# Side-chain substitutions in a minibinder against Erythrobacter glutathione peroxidase

This site on glutathione peroxidase from Erythrobacter mixes hydrophobic and charged residues across helices, strands and loops. A binder must cover the nonpolar surface while compensating any polar groups it shields from water.

Target sequence: MSDEKSNDVPPDHLSVNPRSPAFDAEVLQRGVGIRFKDRVRTDIEEYSISEGWVRVQAGKTVDRKGQPLTIKLTGPVEAWYEDLGDNPPVAKKE

Starting 87-residue minibinder: GKSREELKREILERIYNTRALIGGGGMFSPGYVRMELYDIREYFRELYGVDAYEDILNRLRRIIRSEELSREEVREILDEVERIVRQ

Folding the sequences together gives this model.
Amino acid sequence: MSDEKSNDVPPDHLSVNPRSPAFDAEVLQRGVGIRFKDRVRTDIEEYSISEGWVRVQAGKTVDRKGQPLTIKLTGPVEAWYEDLGDNPPVAKKE
Amino acid sequence: GKSREELKREILERIYNTRALIGGGGMFSPGYVRMELYDIREYFRELYGVDAYEDILNRLRRIIRSEELSREEVREILDEVERIVRQ
Repeated sequence: MSDEKSNDVPPDHLSVNPRSPAFDAEVLQRGVGIRFKDRVRTDIEEYSISEGWVRVQAGKTVDRKGQPLTIKLTGPVEAWYEDLGDNPPVAKKE
Repeated sequence: GKSREELKREILERIYNTRALIGGGGMFSPGYVRMELYDIREYFRELYGVDAYEDILNRLRRIIRSEELSREEVREILDEVERIVRQ
């Protein structure tokens, strides 16, 4: 049985920063689509669906640890796996 | 310092992570890709020195410093580094 398809959504919290506890290479490899404030985005570096925010890069500047500087934007976040074809299950805050 | 086996393991782990970062989709950061490539280059240089694979070290530096990051070039250099590390 394929019950996993209806629950096959990205995690609540995900980051592209390999040093973050929210980094997950196997999740990222599938491709993760993001909708933020009803617009599809391709520049998201981190998100939390339950807390309602994303982080995007602020230019090419890095912080003291050599990591890209980001800014946090608050709003509704939805996420889905891009390897599931049309109409994938969507993770969103209920 | 790290043993030779530890260095190889670190390089392979960073390659795995970097492939995930260049896989595509709505989540992408050239900055973190460059950061991972920098670590790979430093471990590779520590493992093999500066002379044996100078062309690999130079290719990594060029990609890291490029204004626009090419996913294809990154994929190609990761494949080559992995081949060398696994022989």

All structures and binding outcomes described here were computed, and none was measured in a laboratory. Each trial made one substitution in the incumbent, the best design up to that point, and was compared with it.

## 1. S29Y

Tyrosine replaced Ser29, a binder loop residue that touched and hydrogen-bonded to target Glu45. Predicted affinity was lower. No reliable binding geometry emerged, so the cause is uncertain, although the ring may have been too bulky.

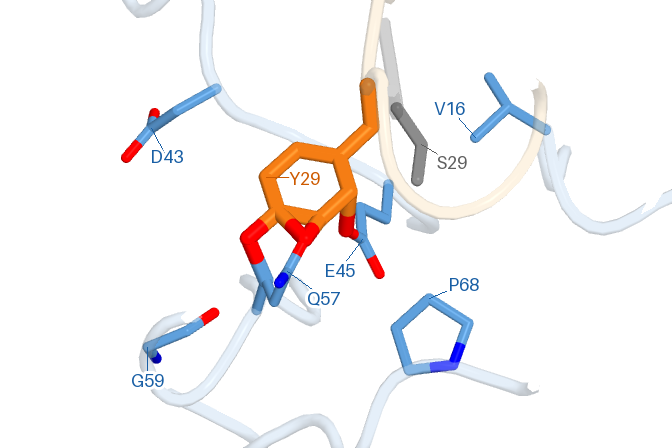
S29Y near target Glu45, with the old side chain in gray, the new one in orange and target residues in blue. Each close-up shows one of several predicted models, with close polar atoms joined by dashes; the discussion ignores those that don't recur across predictions.

## 2. Y32A

Tyr32, in the binder's second helix, lay against target Val16, Asn17, Pro18 and Pro68 and hydrogen-bonded to Asn17. Shortening it to alanine lowered predicted affinity. The methyl group only grazed Val16, and the loss of both packing and a polar group probably accounted for the decline.

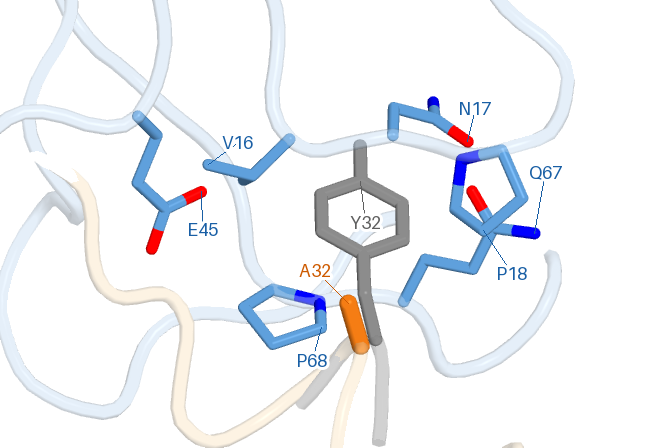
Y32A beside target Val16, Asn17, Pro18 and Pro68.

## 3. G23R

Arginine replaced Gly23, which sat in the binder's first helix without a persistent target contact. Predicted affinity was much higher, and this design became the incumbent. Arg23 hydrogen-bonded to the backbone of target Gln29 and Arg30 and rested against Gln29 and Gly31. Binder Gly26 and Phe28 also gained backbone hydrogen bonds to target Asp43 and Ile44, respectively. The long hydrogen-bond donor apparently anchored the helix and helped seat the loop.

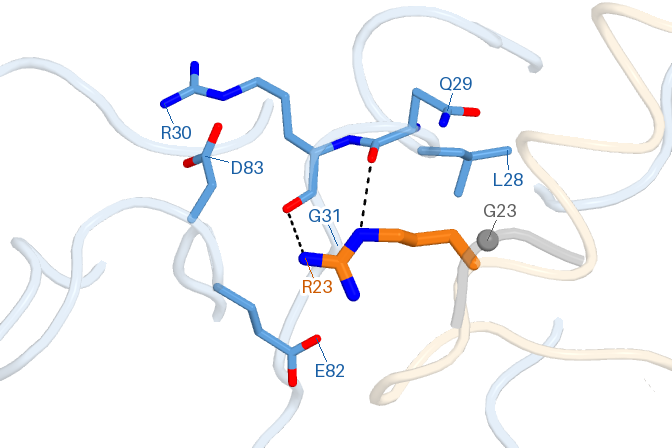
G23R with target Gln29, Arg30 and Gly31.

## 4. Y32N

Binder Tyr32, now also touching target Gln67, was changed to asparagine. Predicted affinity was essentially unchanged, and tyrosine was retained. Asn32 contacted only target Asn17 and Pro18, suggesting that a polar side chain could make up for reduced packing.

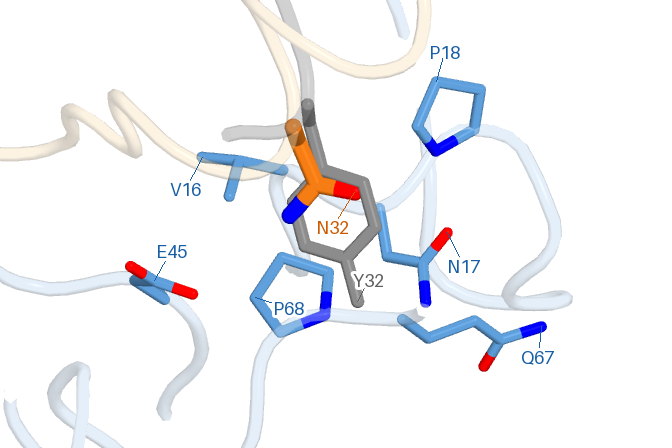
Y32N with target Asn17, Pro18 and Gln67.

## 5. R19G

Binder Arg19, in the first helix, only brushed target Gln29. Glycine there gave lower predicted affinity. The marginal contact persisted, and binder Tyr16 gained packing and a hydrogen bond with Gln29. These contacts did not explain the decline, but glycine may have destabilized the helix.

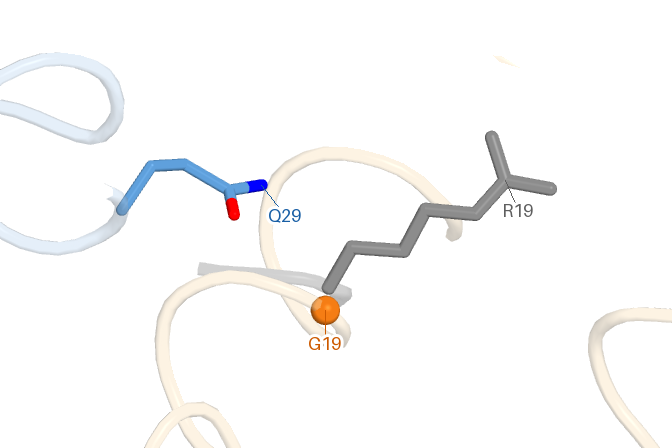
R19G near target Gln29.

## 6. E67D

Aspartate replaced Glu67, a binder loop residue in glancing contact with target Lys60. Predicted affinity stayed about level, and the substitution was not kept. Asp67 had no consistent partner, so the original contact probably contributed little.

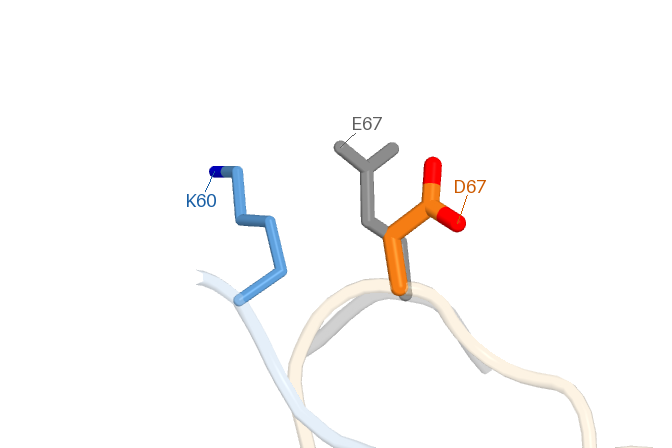
E67D near target Lys60.

## 7. E36R

Glu36, in the binder's second helix, rested on target Pro18. With arginine in its place, predicted affinity was much lower. The Pro18 contact survived, so lost packing was not an evident cause. The reversed charge may have been repelled by nearby target Arg19.

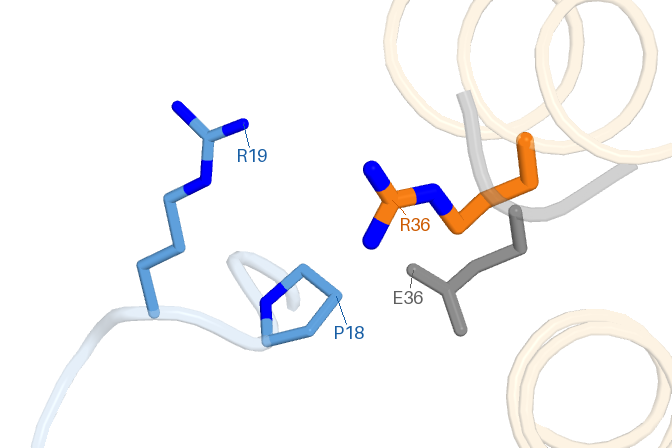
E36R with target Pro18 and Arg19.

## 8. A20K

Lysine replaced Ala20 of the binder's first helix, which nestled against target Ala25, Leu28 and Gln29 and made a backbone hydrogen bond to Gln29. Predicted affinity fell sharply. The binder could not be placed with confidence, plausibly because a long, charged side chain did not fit between the helices.

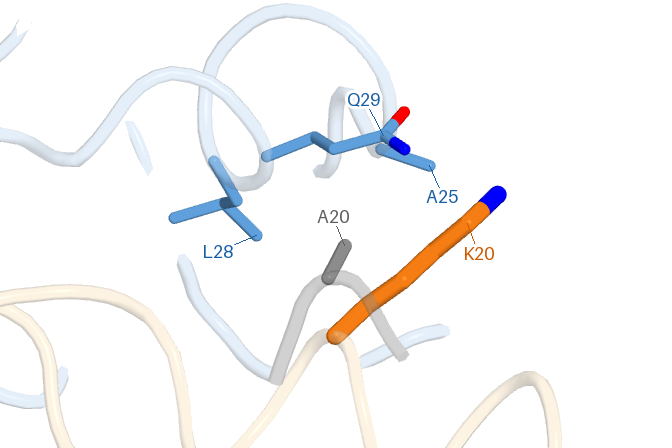
A20K facing target Ala25, Leu28 and Gln29.

## 9. D39S

Asp39, in the binder's second helix, formed a salt bridge with target Arg19. Serine left predicted affinity about the same, and the incumbent stood. The bridge disappeared, as did the backbone bond between binder Gly26 and target Asp43, implying that neither was essential.

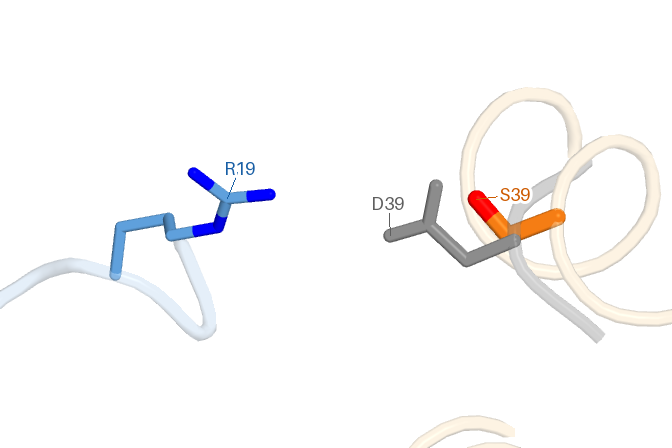
D39S beside target Arg19.

## 10. M27Y

Binder loop residue Met27 lay among target Leu14, Ser15, Val16, Leu28, Val32, Ile34, Ile44 and Tyr47. Substituting tyrosine made predicted affinity much lower. Tyr27 merely skimmed target Thr42 and Ile44, and the loop lost its Gly26 bond to target Asp43, its Phe28 bond to Ile44 and its Ser29 packing against Glu45. The largely hydrophobic pocket apparently could not accommodate the rigid ring.

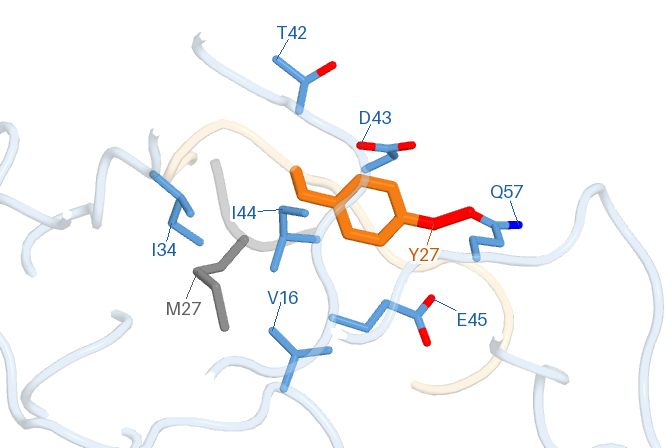
M27Y with target Val16, Ile34, Thr42 and Ile44.

## 11. Y16W

Tryptophan replaced Tyr16, which touched target Ala25 and Glu26 from the binder's first helix. Predicted affinity was comparable, and the change was not adopted. Trp16 contacted only Ala25, so the larger ring seemed to add nothing useful.

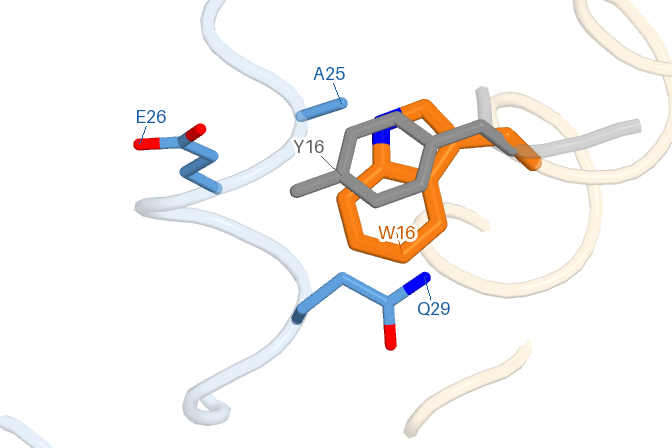
Y16W near target Ala25 and Glu26.

## 12. Y32L

Leucine replaced binder Tyr32, which spanned target Val16, Asn17, Pro18, Gln67 and Pro68. The result was much lower predicted affinity. Leu32 still touched Val16, Asn17 and Pro68 but lacked the Asn17 hydrogen bond. Binder Glu36 lost contact with target Pro18, while binder Tyr16 gained a backbone bond to target Gln29. As with alanine, a nonpolar side chain seemed ill suited to this partly polar patch.

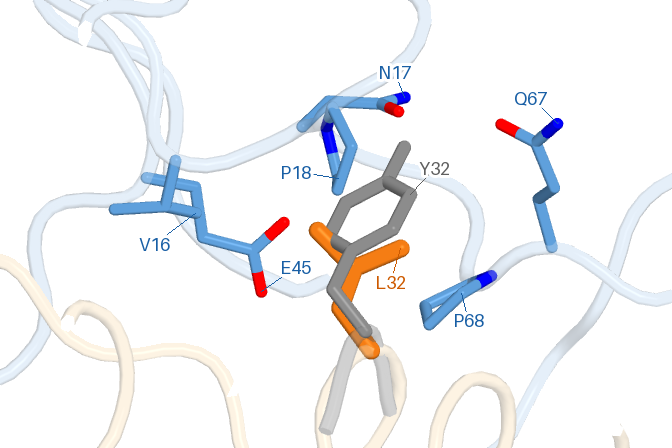
Y32L with target Val16, Asn17 and Pro68.

## 13. M27W

Binder Met27, the occupant of the hydrophobic pocket, was changed to tryptophan. Predicted affinity dropped steeply. The indole reached most of the same residues, but backbone bonds from binder Gly26 to target Val32 and Asp43, and from binder Phe28 to target Ile44, were lost. Its bulk probably displaced the loop, and gains elsewhere, including a salt bridge from binder Glu36 to target Arg19, did not compensate.

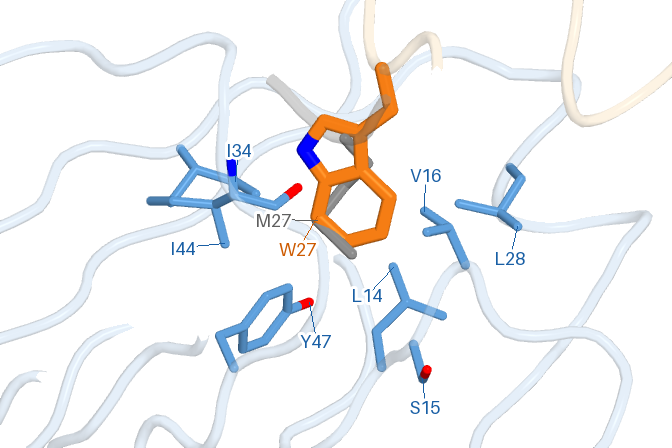
M27W among target Leu14, Val16, Leu28, Ile34 and Tyr47.

## 14. E36D

Binder Glu36, in contact with target Pro18, was shortened to aspartate. Predicted affinity was lower. Asp36 made no lasting contact, although binder Tyr16 and Arg23 added contacts with target Gln29 and Arg30, respectively. Because the charge was preserved, reach also appeared to matter here.

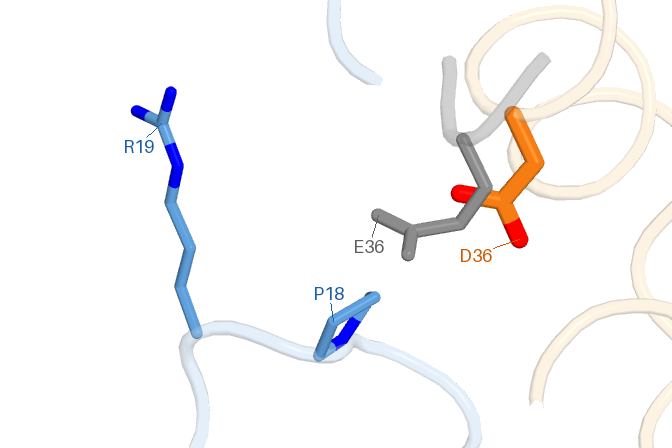
E36D near target Pro18 and Arg19.

## 15. R23Y

Tyrosine replaced binder Arg23, which hydrogen-bonded to the backbone of target Gln29 and Arg30. Much lower predicted affinity followed. Tyr23 leaned on Gln29 without either bond, and binder Gly26 lost its bond to target Asp43. This suggested that arginine had contributed through hydrogen bonding more than size.

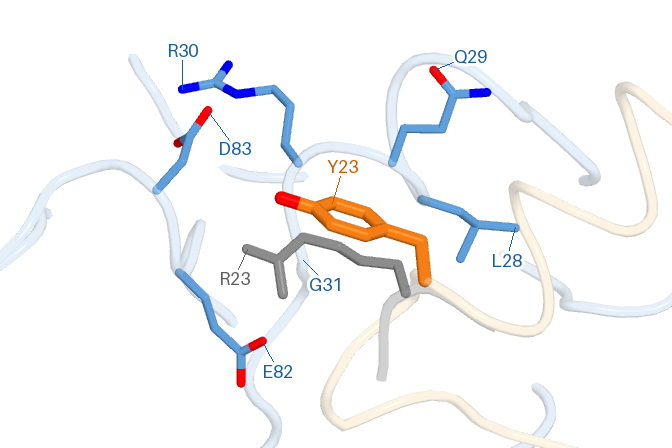
R23Y with target Gln29, Arg30 and Gly31.

## 16. Y32K

Binder Tyr32, which hydrogen-bonded to target Asn17 and covered the surrounding patch, was changed to lysine. Predicted affinity was higher, making G23R+Y32K the incumbent. Lys32 lay along target Val16 and Asn17, and binder Met35 gained contact with target Pro18. Lysine plausibly preserved some packing while bringing a positive charge near target Glu45.

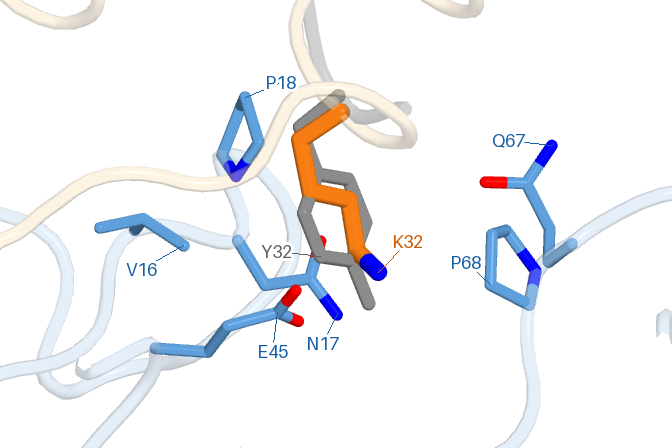
Y32K with target Val16, Asn17 and Glu45.

## 17. G26A

Binder loop residue Gly26 shared backbone hydrogen bonds with target Val32, Asp43 and Ile44. Alanine there gave much lower predicted affinity. Only the Val32 bond remained, and Ala26 pressed against target Gly33 and Ile34. Binder Ala20 and Arg23 also lost contacts, suggesting that the added methyl shifted both loop and helix.

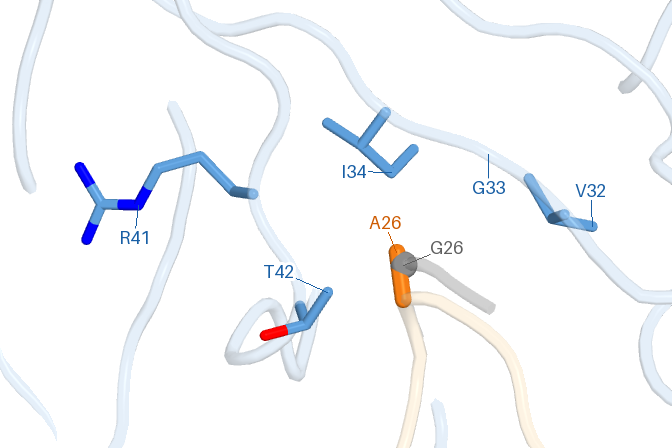
G26A beside target Val32, Gly33 and Ile34.

## 18. M27L

Leucine replaced binder Met27 in the target's hydrophobic pocket. Predicted affinity was lower. Leu27 kept most pocket contacts and touched target Glu45, but no longer reached Ser15 or Ile34. The shorter, branched side chain probably filled the cavity less well than flexible methionine.

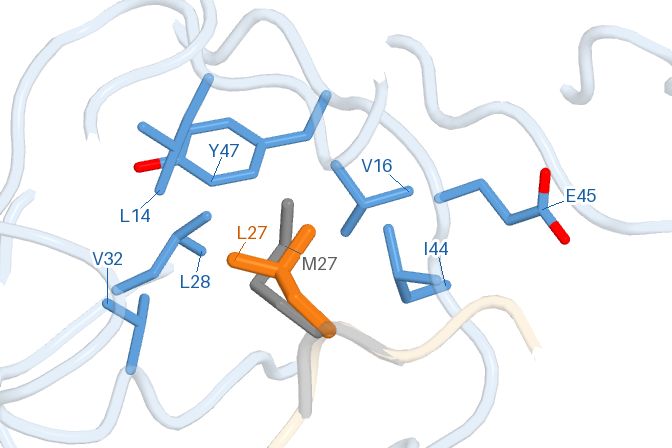
M27L among target Leu14, Val16, Leu28, Val32 and Tyr47.

## 19. G24A

Alanine replaced Gly24 of the binder's first helix, which lightly touched target Gly31, Val32 and Glu82. Predicted affinity was higher, and the substitution was kept. Ala24 packed against target Leu28 and formed a backbone hydrogen bond with Val32. The methyl probably filled a gap and steadied the helix.

Nearby, binder Tyr16 gained a hydrogen bond to target Glu26, and binder Arg23 gained one to target Gln29 while losing that to Arg30. Binder Ala20 lost its packing on target Leu28 and its bond to Gln29, and binder Arg14 approached the like-charged target Arg19.

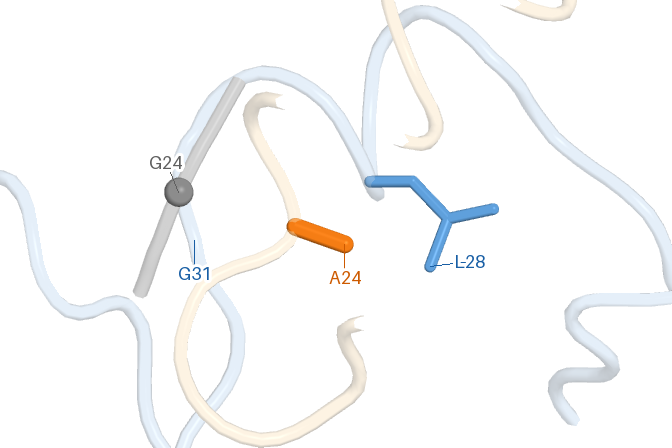
G24A near target Leu28 and Gly31, with the previous binder superimposed on the new pose.

## The final design and what the predictions favor

The best design was G23R+Y32K+G24A, with a confidently modelled interface and much higher predicted affinity than the starting minibinder.

Final sequence: GKSREELKREILERIYNTRALIRAGGMFSPGKVRMELYDIREYFRELYGVDAYEDILNRLRRIIRSEELSREEVREILDEVERIVRQ

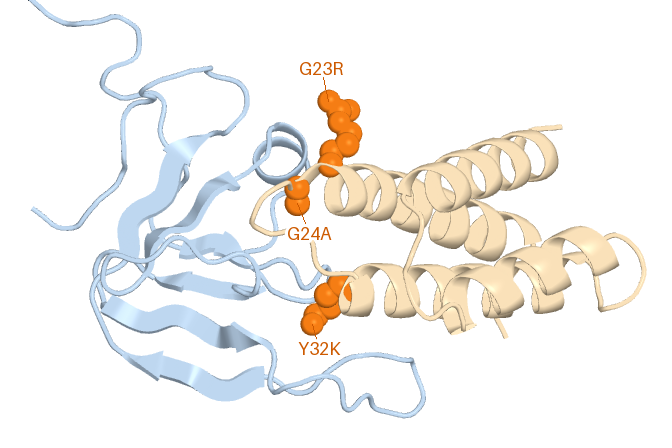
The final complex, with the target in pale blue, the binder in pale orange and the side chains of G23R+Y32K+G24A as orange spheres.

The predictions favor a binder loop that places methionine at position 27 in the target's hydrophobic pocket, glycine at 26 against the target backbone and serine at 29 beside target Glu45. In the first helix, they favor alanine at 20 and 24 for close packing and arginine at 23 for hydrogen bonding around target Gln29. In the second helix, they favor glutamate at 36 and a polar residue at 32, especially lysine, which formed a salt bridge with target Glu45 in the final model.

Binder positions 16, 39 and 67 each tolerated the one substitution tried. The predictions disfavor aromatic rings or leucine at 27, added bulk at 20, 26 or 29, tyrosine at 23, nonpolar residues at 32, a shorter or positive side chain at 36, and glycine at 19.